Side-chain changes in a minibinder against a bacterial growth inhibitor

The target, a bacterial growth inhibitor or possibly one domain of it: MTSTVELGEVYVCVFPFTSGQAAKARPVLVLMDLGPDCLVCRITSVPHRGFLDLPVANWQEAGLEKPSTIRLSRLVTVEKPLLRLRIGRLAREDFDRVRALWNEKFRL

The starting design, a 63-residue minibinder: MKFLSEKVEKVGDDRYDVELFFNFNPKGKLPVVVFLEMNIPRKEIPGAEKRAARTLKELIAQN

The two are predicted to dock like this:
Amino acid sequence: MTSTVELGEVYVCVFPFTSGQAAKARPVLVLMDLGPDCLVCRITSVPHRGFLDLPVANWQEAGLEKPSTIRLSRLVTVEKPLLRLRIGRLAREDFDRVRALWNEKFRL
Amino acid sequence: MKFLSEKVEKVGDDRYDVELFFNFNPKGKLPVVVFLEMNIPRKEIPGAEKRAARTLKELIAQN
């Protein structure tokens, strides 16, 4: 049986097939439980100022080690076993901003 | 929402990563959304666009 994940949870995900490199572990934000898979988006410590990029105000509360940006334009379906470790959940304020940004931009 | 293109990269024996590029507002200047399906077999590549589009529509509708 696959475990459930919840919208807003933050996991470390291992991405096994990166260009020329061994697998890299990266934080991701859970967007939807798809059964054996889930939909996530990337969280990065590299600054990005795109239309769908959202800085995480309370990054320490979310379990992140550095100031970070949620990239809603970079979506990935991953098999749930690749979600290696749950490190936290977005603070309510950050979660509300993600939901607001999503509703504003993707309902066009 | 408009599908733009895909990029396929072999990552193992009969295993591929597929990046699918969508424009959510073709009349505006909104950024391209990249949807990655990881580690799929070759036979599943032709269906990747439909799966990604369906998932994106479901994500939009959940609110």

The site combined an exposed strand edge with a hydrophobic patch. In the starting model, binder V34 and L36, on the third strand, made backbone hydrogen bonds to target S73, L75 and T77. The binder's helix set L59 against target L31, M32, L39 and W102, while binder F24, V33 and I60 gathered around target F106. All structures and binding effects described here were computed, and none was measured.

The first mutant, E58A, came out behind the start in the prediction and was set aside. Binder E58, on the helix, had only grazed target M32, yet with alanine the complex could not be modelled reliably. So faint a contact did not explain the loss.

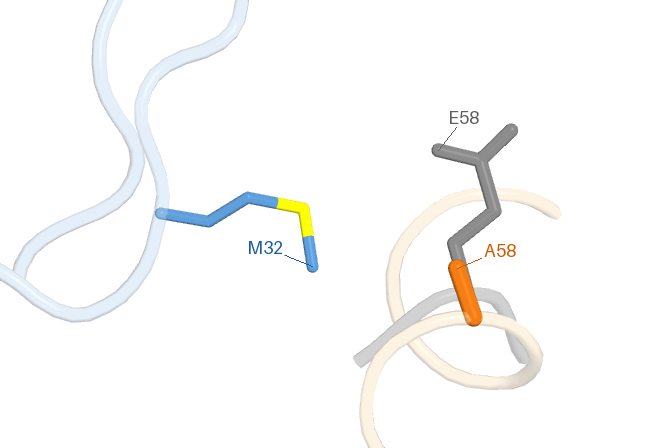
E58A beside target M32, with the old side chain in gray, the new one in orange and the target in blue. Dashes in these pictures mark polar contacts in a single prediction; the text goes by what most predictions agree on, which may be fewer bonds.

L30E/E58A came out ahead in the prediction and became the best design so far. Binder L30, in a loop, had rested on target F51, whereas E30 found no lasting partner in this model; binder A58 lay against target M32. Since E58A alone had lost ground, the gain pointed to L30E, at least alongside A58. Glutamate may have suited a partly exposed loop better than leucine.

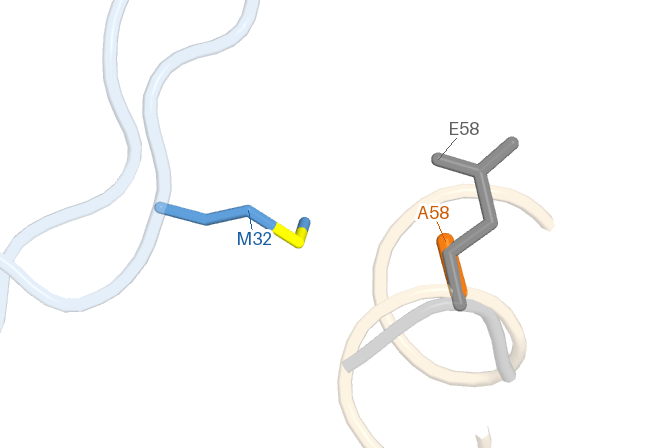
The E58A change of L30E/E58A, beside target M32.

F24W/P26I gave a large predicted loss. Of these binder loop residues, F24 had touched target F106 and P26 had made no consistent contact. The mutant had no dependable placement. The bulkier tryptophan may have crowded the site, or losing proline may have loosened the loop.

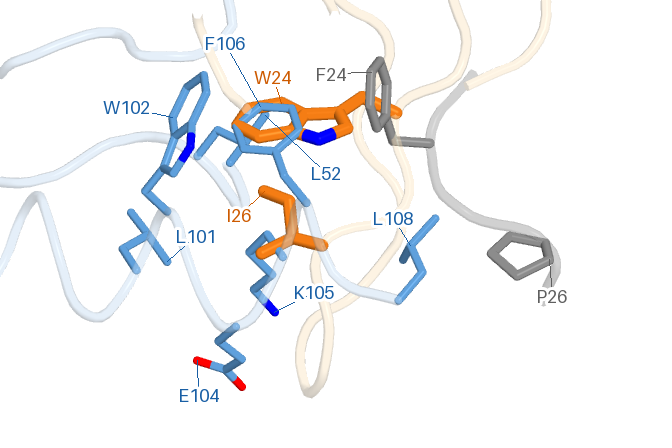
F24W/P26I laid onto the earlier design's pose, near target L52, W102, K105 and F106.

L59Y was expected to be a much weaker binder. Binder L59 had nestled among target L31, M32, L39 and W102, and with tyrosine no convincing complex emerged. A plausible reason was the cost of bringing a hydroxyl group into so nonpolar a pocket.

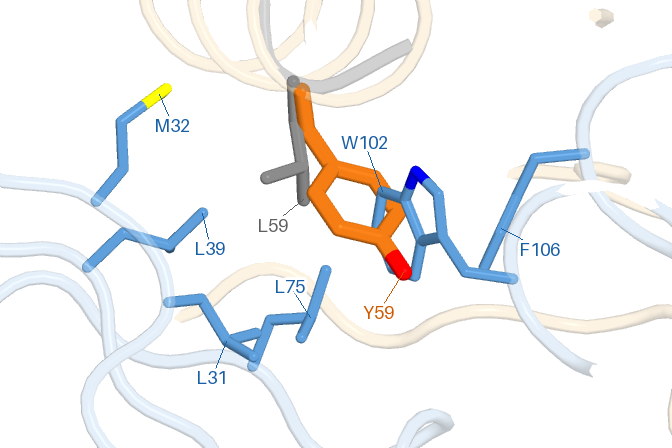
L59Y overlaid on the earlier design's pose, among target L31, M32, L39 and W102.

L59K/N63Y also fell far behind in the prediction. Binder N63, at the chain's end, had only brushed target R99 and N103, while binder L59 had filled the pocket. The mutant's position was uncertain. Burying a charged lysine seemed the likelier problem, although neither change was tested alone.

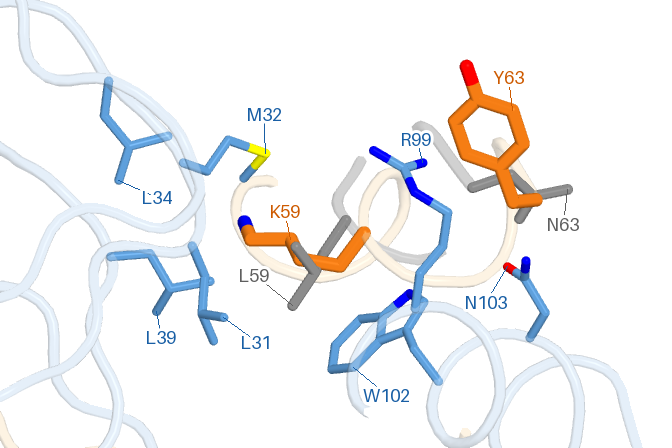
L59K/N63Y laid onto the earlier design's pose, with target L31, M32, L39, R99, W102 and N103.

F21G produced a large predicted gain and was carried forward. Neither residue at this position on the binder's second strand held a contact with the target, but the interface moved elsewhere. Binder E19 gained a salt bridge to target R74, and binder V32 settled against target L52 and F106. Binder P31 left target F51, and binder V33 left target S73 and L75. The effect was presumably indirect, with removal of the ring letting the binder's sheet sit differently.

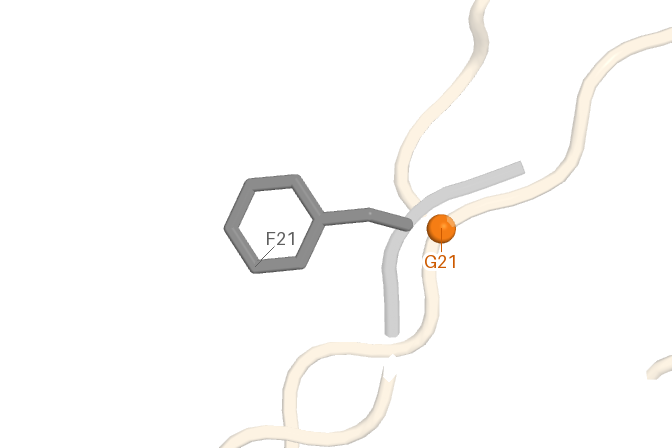
F21G, with no target residue near enough to be drawn.

With L59F/N63Q the design was expected to be a stronger binder, and both changes were kept. Binder F59 retained the leucine's contacts with target L31, M32, L39 and W102 and also reached target F106. Binder Q63, like the asparagine, only skimmed target R99, W102 and N103. Fuller packing by the aromatic ring was the natural reading, though the pair did not isolate it.

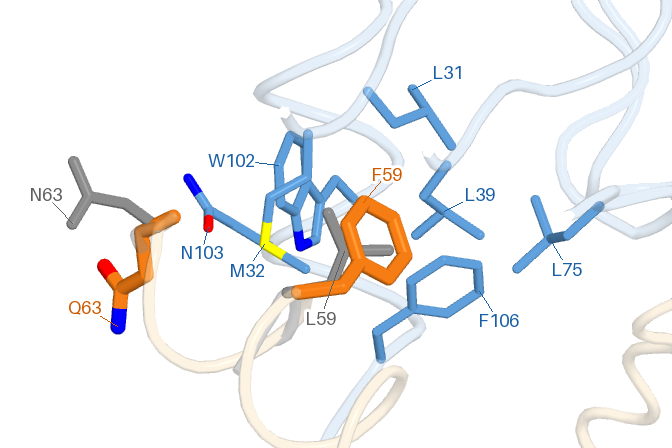
L59F/N63Q with target L31, M32, L39, W102, N103 and F106.

F59Y came out behind the best design so far in the prediction. Binder Y59 still lay against target L31, M32, L39 and W102, and hydrogen-bonded to W102, but no longer reached F106. Binder I60 gained contact with target W102, while binder Q62 lost a hydrogen bond to the backbone of target L31. The added hydroxyl apparently cost more in burial and packing than its hydrogen bond repaid, consistent with the loss for L59Y.

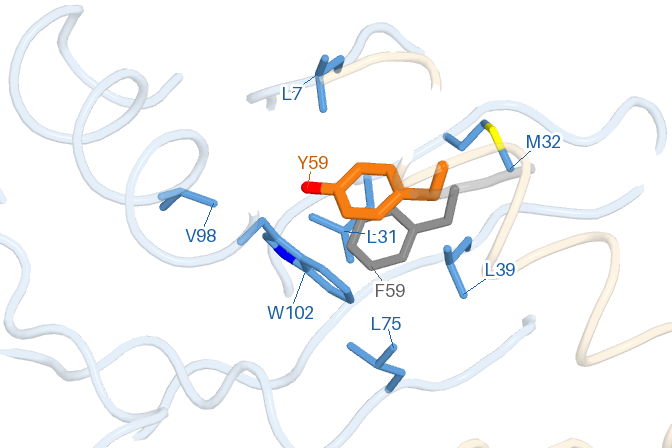
F59Y among target L31, M32, L39, V98 and W102.

E37P/I60A brought a large predicted loss. In the best design so far, binder E37 had taken over from binder L36 the backbone hydrogen bonds to target L75 and T77. It also formed salt bridges with target R42 and R74 and touched V76. Binder I60 lay against target F106 and L108. The mutant could not be placed with confidence, and either change could have been responsible: proline lacks both the charge and the backbone NH used in strand pairing, and alanine covers much less surface than isoleucine.

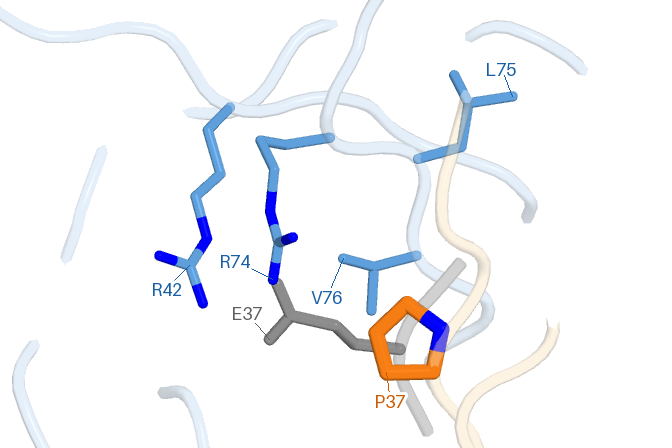
E37P beside target R42, R74, L75 and V76.

R15K/L36F was expected to bind much more weakly. Binder R15, on the second strand, had been in marginal contact with target E79, and lysine held no contact. On the third strand, binder L36 had rested on target L75 and V76, whereas F36 met target L39 and T77. The larger ring may have disturbed the paired strand, though a cost from R15K could not be excluded.

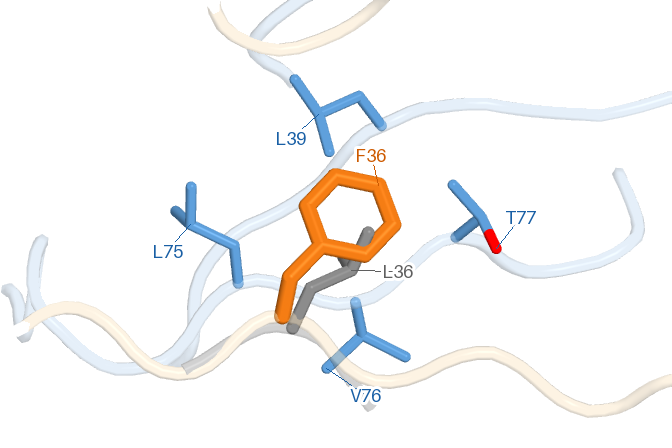
L36F with target L39, L75, V76 and T77.

F24L/Q63R gave a predicted gain and became the best design so far. Binder L24 kept the contact with target F106, so an aromatic ring was not required there. Where binder Q63 had only skimmed the surface, R63 made a hydrogen bond involving the backbone with target R99, although it also approached the like charge of target R107. A better loop fit or a better anchored chain end could each have contributed.

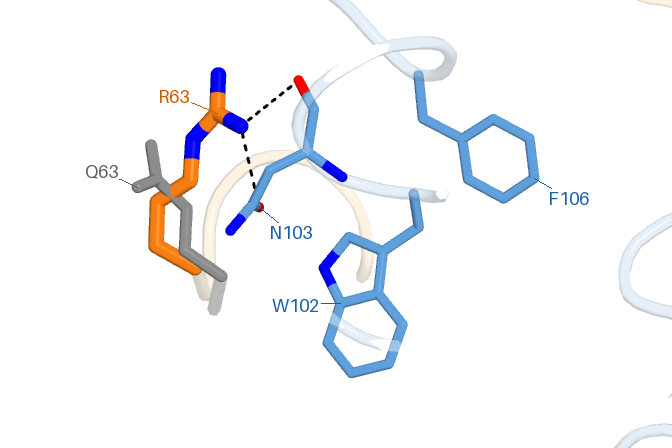
Q63R near target W102, N103 and F106.

E30P/Q62M left the prediction about level and was not adopted. By now binder E30 touched target F51 and formed a salt bridge with K105; proline kept only the F51 contact. On the helix, binder M62 leaned on target M32, where glutamine had just brushed L31 and M32. Binder N25 gained contact with target L108, and binder R15 lost a salt bridge to target E79. The added packing may have offset the lost charge pairs.

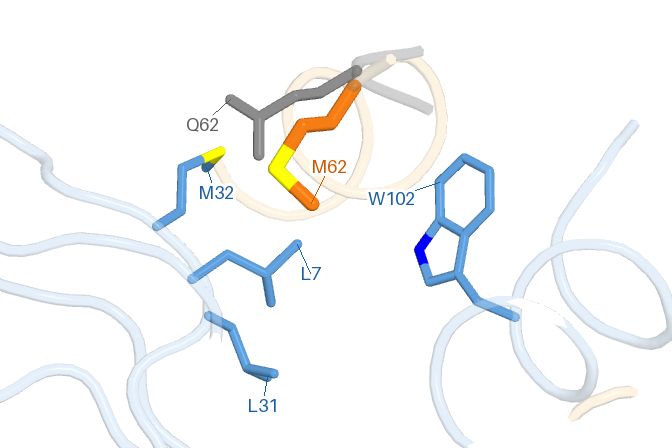
Q62M beside target L7, L31, M32 and W102.

For M38Q/Q62Y the predicted loss was large. Both new side chains actually touched more of the target: binder Q38, on the third strand, met target F15 and V76, where methionine had grazed T77, and binder Y62 met target L7 and M32. However, binder V33 and V34 returned to starting contacts with target S73, binder V33 replaced V32 on target F106, and binder R15 lost target F17 and E79. This suggested that the strand had slipped toward its original alignment, at a cost the new packing did not cover.

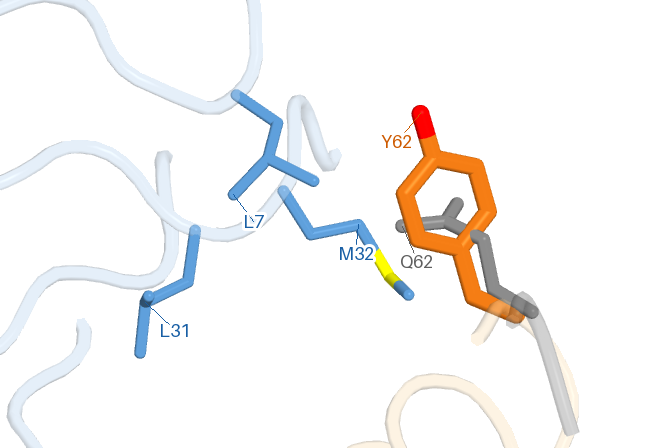
Q62Y beside target L7, L31 and M32.

L36F/R63L came out far behind in the prediction. Binder F36 again met target L39 and T77, keeping L75 but leaving V76. Binder L63 lay on target W102 in place of the hydrogen bond to R99. Binder R15, N39 and F59 lost their respective contacts with target E79, F17 and F106. Two large losses sharing L36F cast suspicion on that change, though it was never tested alone.

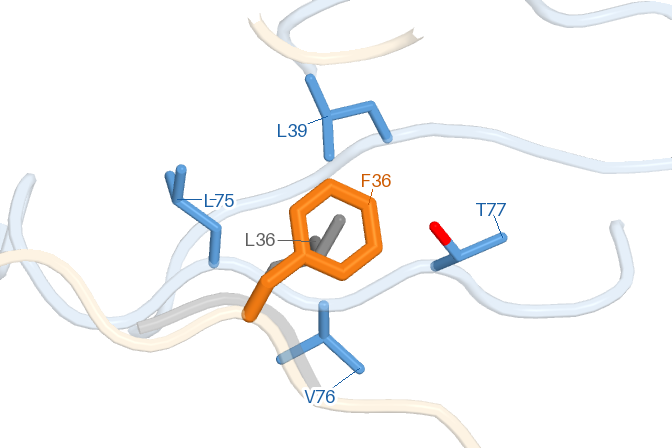
The L36F change of L36F/R63L, with target L39, L75, V76 and T77.

E30Y/F59L was expected to be a weaker binder. Binder Y30 kept neither of the glutamate's contacts with target F51 and K105. Binder L59 stayed on target L31, L39 and W102, with a backbone hydrogen bond to W102, but fell short of M32 and F106. The result fitted a preference for phenylalanine in the pocket, although the lost salt bridge may also have mattered.

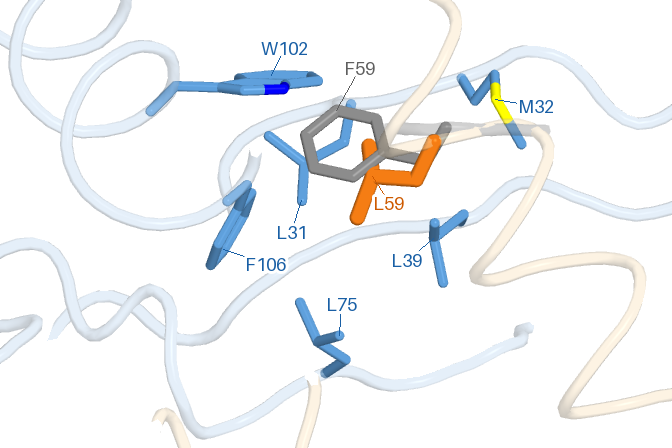
F59L among target L31, M32, L39, W102 and F106.

M38Q/I60E led to a large predicted loss. Binder M38 had made little contact, while binder I60 had covered target F106 and L108, and the mutant yielded no trustworthy complex. Glutamate was probably a poor match for those nonpolar residues, but M38Q had also been part of an earlier large loss, so the blame could not be assigned.

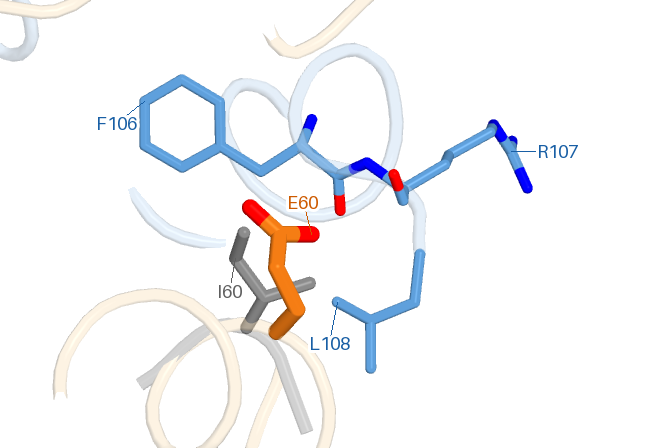
I60E laid onto the earlier design's pose, near target F106, R107 and L108.

The best design overall was the one reached with F24L/Q63R. Relative to the start it carried F21G/F24L/L30E/E58A/L59F/N63R, and it came out far ahead in the prediction, with a confidently modelled interface.

Its sequence: MKFLSEKVEKVGDDRYDVELGFNLNPKGKEPVVVFLEMNIPRKEIPGAEKRAARTLKAFIAQR

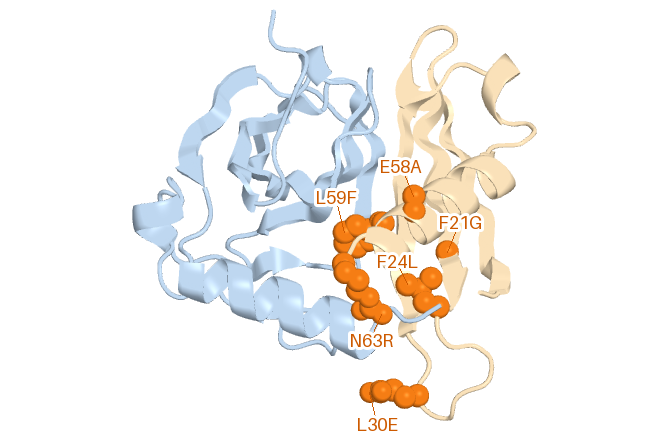
The whole final complex, with the target in pale blue, the binder in pale orange and the side chains that differ from the start as orange spheres.

The predictions favored a binder that paired a strand with target S73, L75 and T77 through the backbone of binder F35 and E37, with V32, V34 and L36 packing alongside. Complementary charges surrounded this strand in the best model: binder E37 with target R42 and R74, and binder E19, E30 and R15 with target R74, K105 and E79 respectively. Glycine was strongly favored over phenylalanine at binder position 21, despite making no steady contact itself.

On the binder's helix, the predictions favored a large, wholly nonpolar residue at position 59 for the pocket formed by target L31, M32, L39, W102 and F106, and phenylalanine fared best of those tried. Binder I60 and L24 added hydrophobic cover around target F106, while binder position 63 accepted several polar residues. The predictions went against tyrosine at binder position 59. On the less certain evidence of paired changes, they also went against a charge at 59 or 60, alanine at 60, tryptophan at 24 with loss of P26, and phenylalanine at 36, proline at 37 or glutamine at 38 in the pairing strand.